Researcher: The target is dUTPase from Clostridium.

Target sequence: MNLKELFVLQKELDNHISKEHNLYNKNLLSKKILALQVELGELANETKCFKFWSNKKPSNKEIILEEYVDCLHFLLSIGLDKSFNDIEVINPKNESTYEMADYFLNLFVDINDFFVCSCKDQYITLFEDFLMLGNHLCFSEEDIKNAYIYRNKINHNRQINVY

Starting minibinder sequence: GPLPGESPEEEKAREEEEFRKSMIVHFKARIEVHKALIKALRAANASGLADTSPAAKRYRLFLIAAYKLKIEFTKGRLKALQ

Modeller: Every structure and effect here comes from a computed prediction of the interface, with nothing measured.

Researcher: The first mutant is F27M, in the binder's first helix. The starting design has no reliable placement on the target, so F27 has no known partners. What is the expected effect on binding?

Modeller: Essentially none is expected. The placement stays uncertain with a flexible methionine instead of the ring, and the starting design remains the current lead.

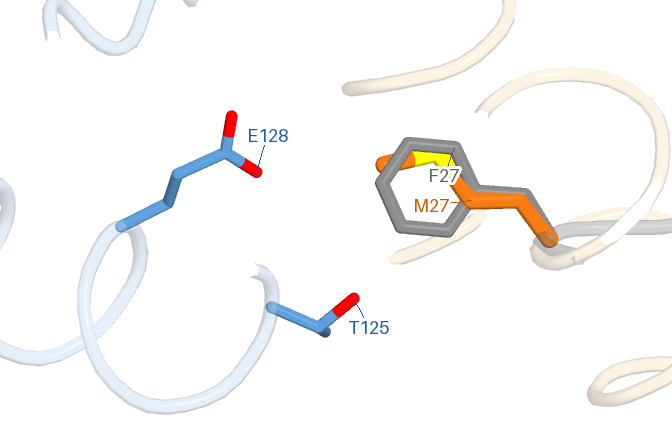
F27M near target T125 and E128, with the old side chain gray, the new one orange and target residues blue. Dashes in these pictures mark polar contacts in a single prediction; the text counts only contacts that most of the models share.

Researcher: F27Y adds a hydroxyl to that same ring. Is it beneficial, detrimental or neutral?

Modeller: Detrimental, by the prediction. Neither version settles on the target, so there are no contacts to explain why.

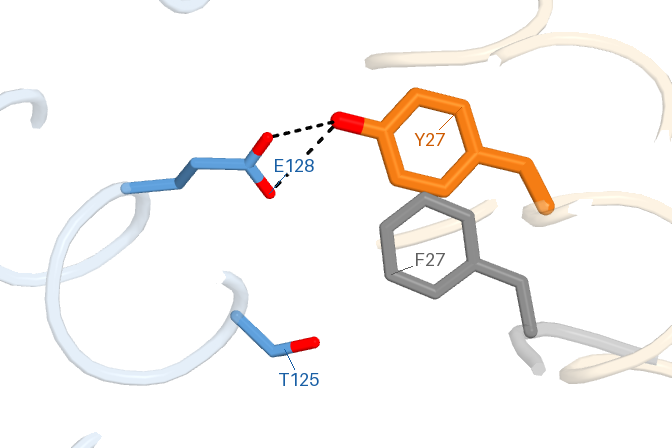
F27Y with target T125 and E128.

Researcher: Y67L and A80W together change two residues of the binder's second helix, neither with established contacts. Is this mutant predicted to be the better binder?

Modeller: No, it is predicted to be worse. One site loses a ring and the other gains a bulky one, but the position on the target is still unresolved, and neither substitution can be singled out.

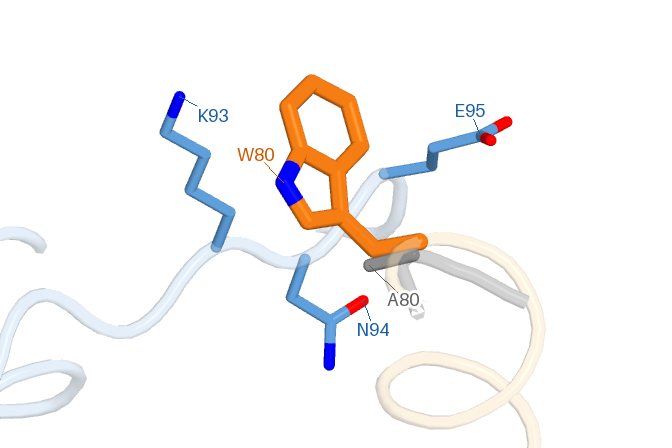
A80W with target K93, N94 and E95.

Researcher: H34K puts a long, positive side chain in the first helix, where the histidine has no assignable partner. What does it do to binding?

Modeller: It impairs predicted binding. No dependable pose emerges, so the cause is unclear.

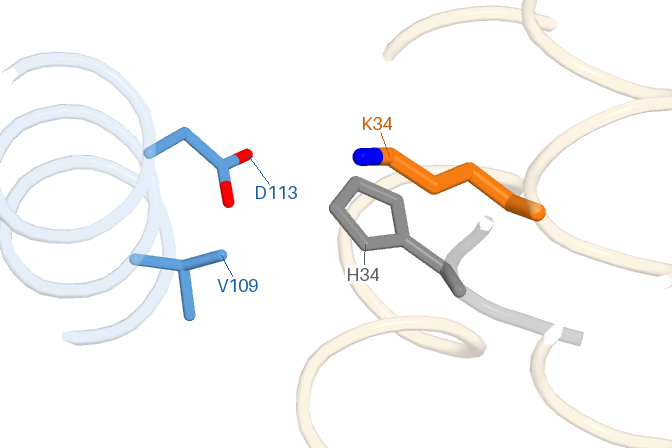
H34K with target V109 and D113.

Researcher: F73T replaces a second-helix ring, also without known contacts, with a small polar side chain. Is binding preserved, improved or reduced?

Modeller: Reduced, in the model. Threonine offers less nonpolar surface and suits helices less well, but without a trustworthy complex those are only guesses at the cause.

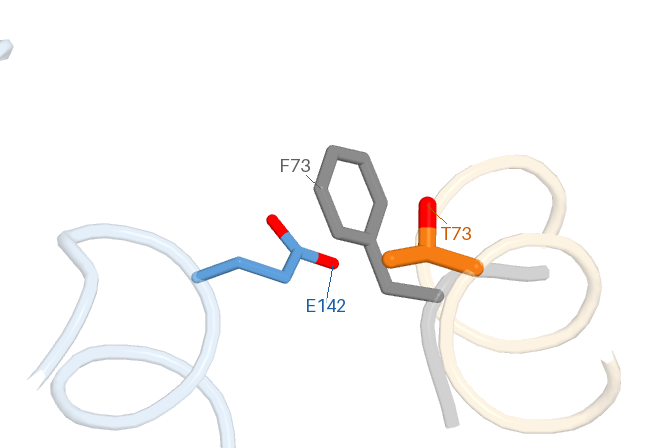
F73T with target E142, the old binder laid onto the new pose.

Researcher: Y67R swaps the tyrosine, its partners still unknown, for a positive charge. Gain, loss or no change?

Modeller: No real change is predicted. The binder still finds no definite site, and the starting design stays the current lead.

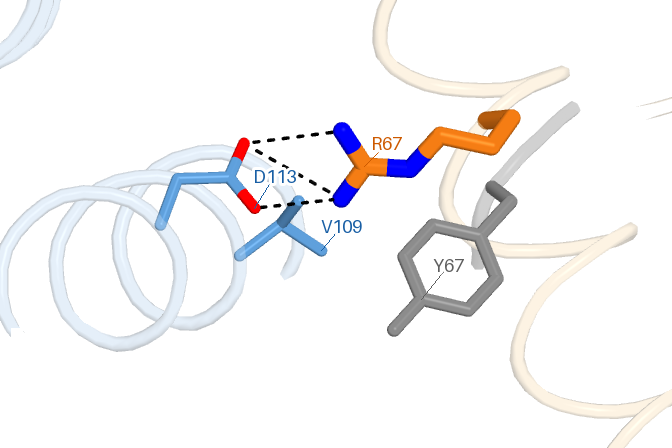
Y67R with target V109 and D113.

Researcher: M23R is in the first helix, where the methionine has no defined contacts. What effect should I expect?

Modeller: It is expected to enhance binding greatly, and the binder now docks convincingly. R23 forms salt bridges with target D121 and E128, hydrogen bonds to the D121 backbone and to T125, and packs against I124. Arginine's broad, charged tip can serve several oxygen atoms at once, which probably anchors the helix on this acidic patch. This mutant becomes the current lead.

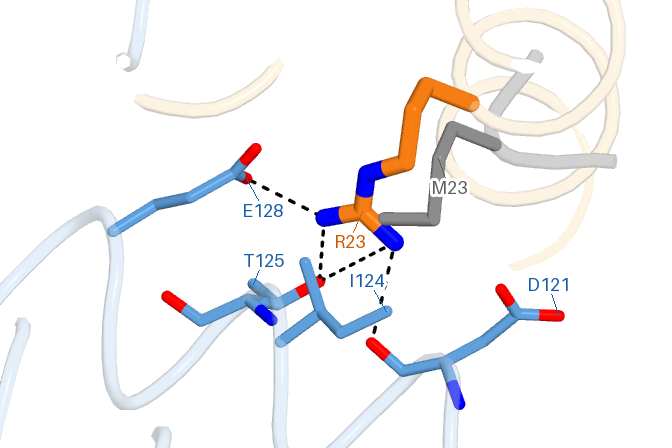
M23R with target D121, I124, T125 and E128.

Researcher: In that lead, binder R30 forms a salt bridge with target D113, and binder F73 rests against target Y98, D102, Y103 and N106. Which label fits R30Y with F73Y: beneficial, detrimental or neutral?

Modeller: Strongly detrimental, as predicted. Y30 hydrogen bonds to target D110 and D113 and packs against D113 and Q122. Y73 leaves D102 and reaches D129 and M132, while binder R77 shifts from target P92 to N94. Neutral hydrogen bonds may be a poor exchange for a salt bridge, or the hydroxyl at 73 may fit badly. The pair cannot separate these possibilities.

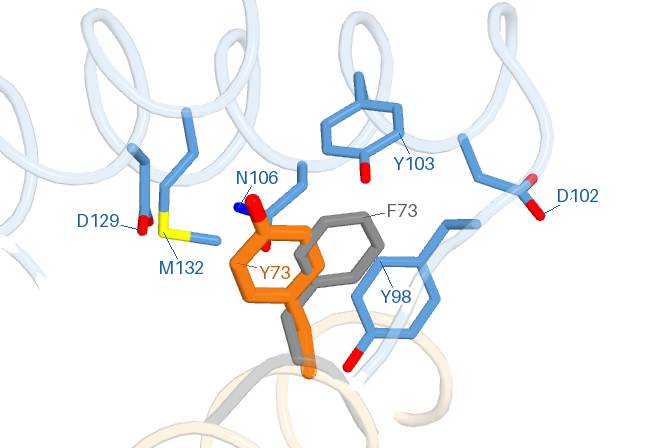
F73Y with target Y98, D102, Y103, N106, D129 and M132.

Researcher: Binder Y67 lies against target V109, and F73 has the contacts just described. Is Y67W with F73L predicted to bind better?

Modeller: No, it is predicted to be far worse, and the binder no longer has a clear placement. Tryptophan could crowd V109, or leucine could underfill the space the ring occupied. Either or both may be responsible.

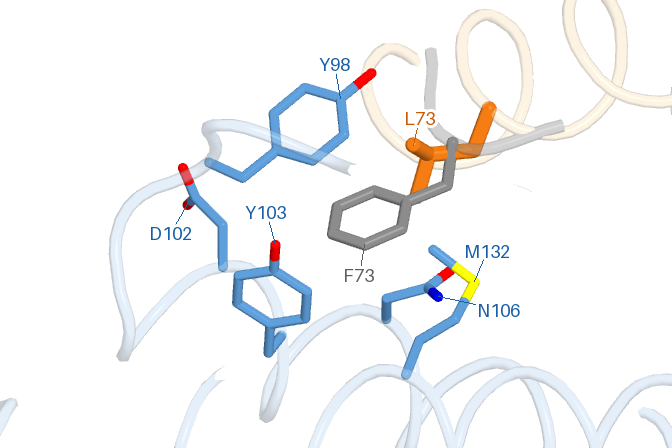
F73L with target Y98, D102, Y103, N106 and M132.

Researcher: R23K keeps the charge on the residue that engages target D121, I124, T125 and E128. What happens to binding?

Modeller: Predicted binding is severely impaired, and the docking becomes unreliable. Since neither methionine nor lysine holds the pose, length or charge alone seems insufficient. Lysine's single amino group probably cannot span the partners that arginine's guanidinium reaches.

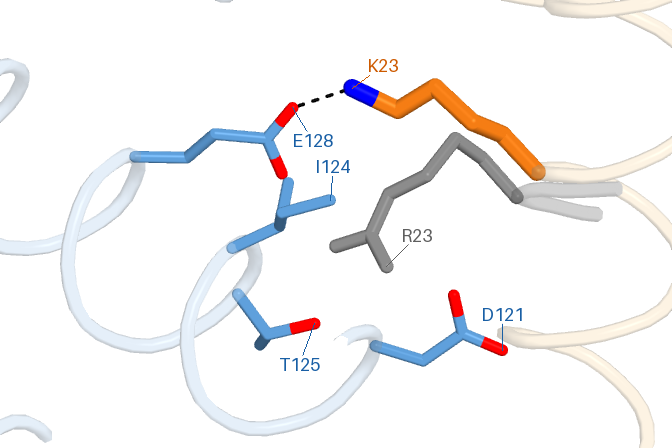
R23K with target D121, I124, T125 and E128.

Researcher: F73H alone puts a smaller, polar ring against target Y98, D102, Y103 and N106. Is binding preserved, improved or reduced?

Modeller: The prediction is reduced binding. H73 still packs against Y98 and N106 and gains a hydrogen bond to N106, but loses D102 and Y103. Nearby, binder A80 picks up target E95 and binder R77 loses target P92. The hydrogen bond apparently does not repay the lost packing, suggesting that this site prefers a broad, nonpolar ring.

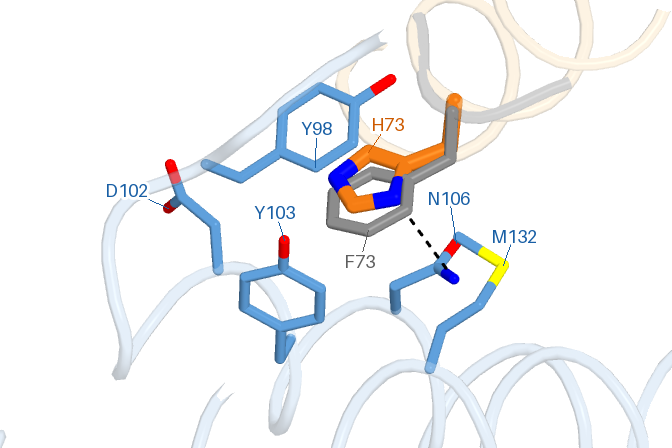
F73H with target Y98, D102, Y103, N106 and M132.

Researcher: Binder R77 forms a salt bridge with target E128, hydrogen bonds to the K93 backbone, and packs against P92, E128 and M132. R30 pairs with target D113. Gain, loss or no change from R30Y with R77Y?

Modeller: A large predicted loss, with no credible pose left. Removing two positive charges that face acidic residues is a plausible cause. Both mutants containing R30Y fare badly, but it never appears alone, so its share is unknown.

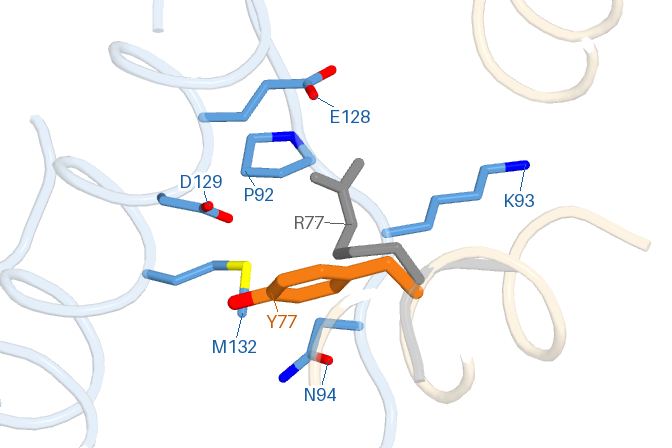
R77Y with target P92, K93, N94, E128, D129 and M132, the variant laid onto the earlier design's pose.

Researcher: Binder K70, in the second helix, forms salt bridges with target D110 and D129, hydrogen bonds to N106 and packs against V109. What is the expected effect of K70Q?

Modeller: It is expected to diminish binding sharply, and the placement becomes uncertain. Glutamine can donate hydrogen bonds, but it is shorter and neutral, so it probably cannot replace a positive charge shared between two aspartates.

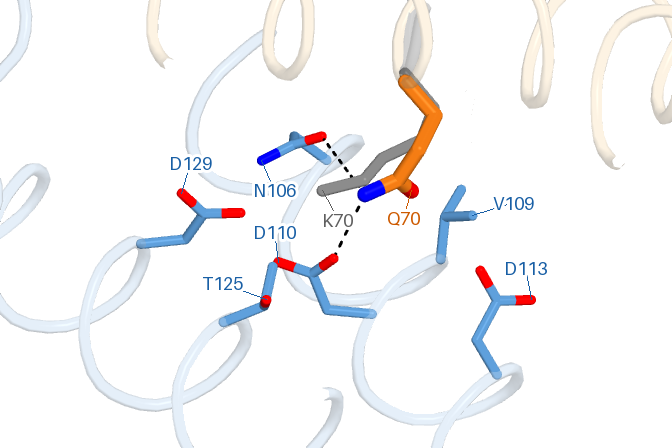
K70Q with target N106, V109, D110, D113, T125 and D129.

Researcher: Binder F27 only grazes target T125 and E128, while K70 bridges D110 and D129. Is F27Y with K70Q beneficial, detrimental or neutral?

Modeller: Highly detrimental in the prediction, again without a settled pose. K70Q does that by itself, so all we learn about the tyrosine is that it brings no rescue. M23R alone remains the current lead.

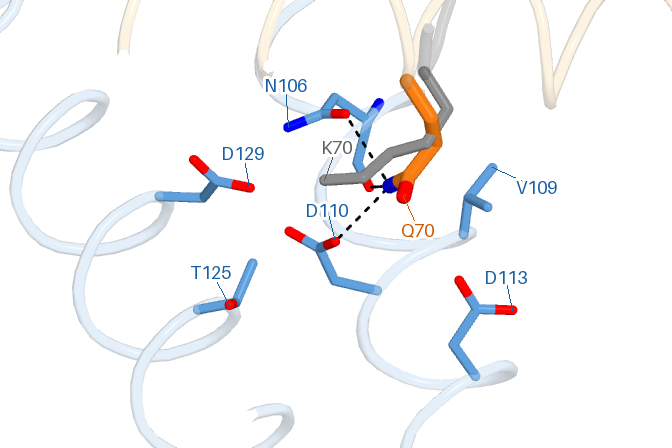
K70Q in the double mutant, with target N106, V109, D110, D113, T125 and D129.

Researcher: R77K changes the arginine that touches target P92, K93, E128 and M132. Is it predicted to be the better binder?

Modeller: No, the predicted binding is weaker. K77 forms salt bridges with E128 and D129 and still packs against M132, but loses P92 and the hydrogen bond to the K93 backbone. Binder A80 and L81 gain contacts with target E95 and K93, respectively. Arginine's advantage probably lies in holding the target's loop and its acidic helix together, which an extra salt bridge does not replace.

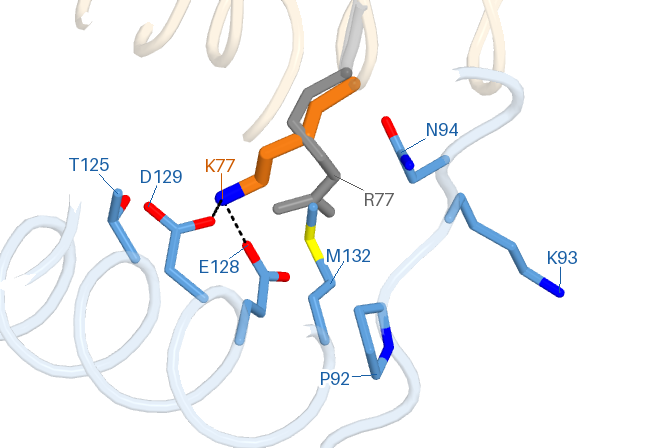
R77K with target P92, K93, N94, T125, E128, D129 and M132.

Researcher: Binder H26, in the first helix, packs against target D121 and hydrogen bonds to T125. What does H26F do to binding?

Modeller: It improves predicted binding. F26 gives up the hydrogen bond, keeps D121 and adds packing against Q122. A larger, nonpolar ring may cover this surface better, and T125 already has a partner in binder R23. H26F is carried forward with M23R as the current lead.

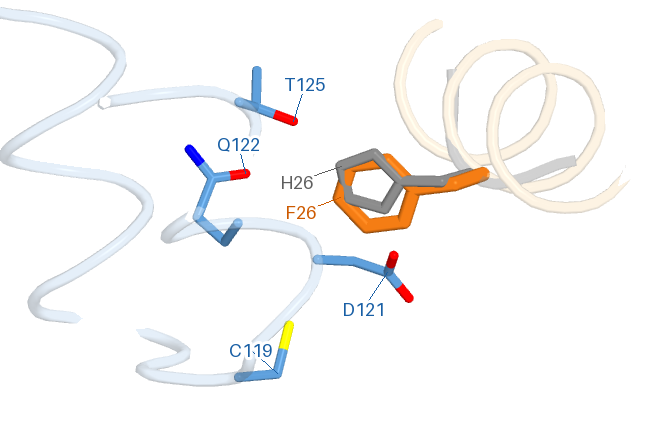
H26F with target C119, D121, Q122 and T125.

Researcher: F26L keeps a hydrophobic residue where the ring meets target D121 and Q122. Is binding preserved, improved or reduced?

Modeller: Greatly reduced, according to the model, which can no longer place the binder with confidence. Histidine and phenylalanine both support the pose, so a flat ring seems to matter more than hydrophobicity alone.

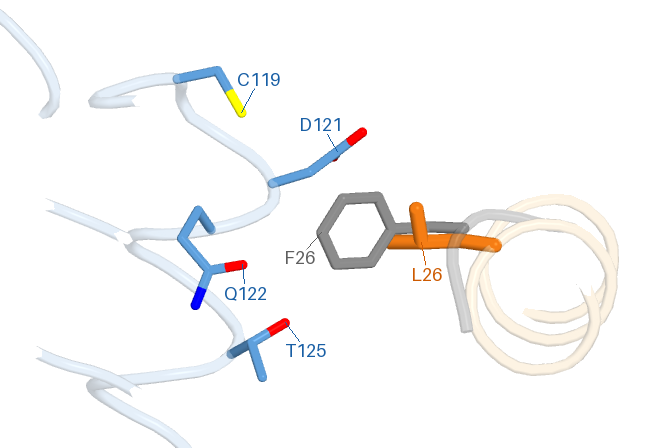
F26L with target C119, D121, Q122 and T125.

Researcher: S22R and A46K change two first-helix residues that make no consistent contact with the target. Gain, loss or no change?

Modeller: A predicted gain. R22 packs against target D121 and forms a salt bridge with it, while K46 has no persistent partner. That makes R22 the likelier contributor, though neither is tried alone and both add positive charge. Both join the current lead.

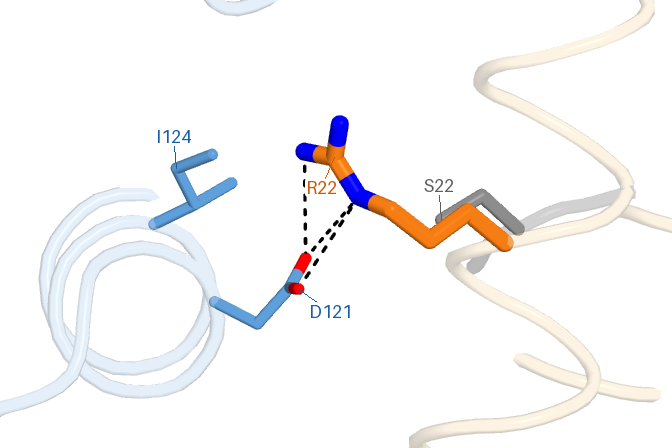
S22R with target D121 and I124.

Researcher: Which design is best overall?

Modeller: The one carrying S22R, M23R, H26F and A46K. It has a confidently modelled interface and is predicted to bind far better than the start.

Final sequence: GPLPGESPEEEKAREEEEFRKRRIVFFKARIEVHKALIKALRAANKSGLADTSPAAKRYRLFLIAAYKLKIEFTKGRLKALQ

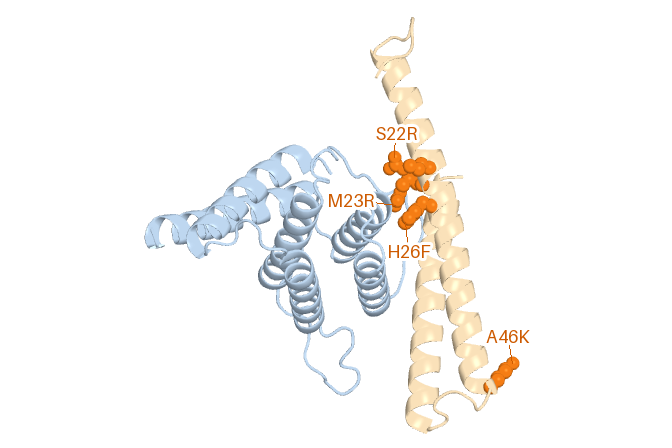
The whole final complex, with the target pale blue, the binder pale orange and side chains that differ from the start as orange spheres.

Researcher: What does this target want from a binder?

Modeller: The predictions favor positive side chains matched to its acidic surface. On the binder's first helix, position 23 needs arginine to link target D121, T125 and E128, supported by R22 at D121 and R30 at D113. On the second, K70 bridges target D110 and D129, and arginine at 77 joins E128 to the loop at P92 and K93.

They also favor phenylalanine at binder position 26, over target D121 and Q122, and at 73, among Y98, D102, Y103, N106 and M132. Around these, binder F19 packs against target I124, Y67 against V109, L69 against D102 and L105, and A80 against K93, while binder H34 hydrogen bonds to D113. The importance of those outer contacts is less clear.

The predictions argue against lysine at 23 or 77, neutralizing 70, leucine at 26, and trading the packing of F73 for a hydrogen bond. Keeping a residue's charge or hydrophobicity is not enough where its shape appears to make the fit.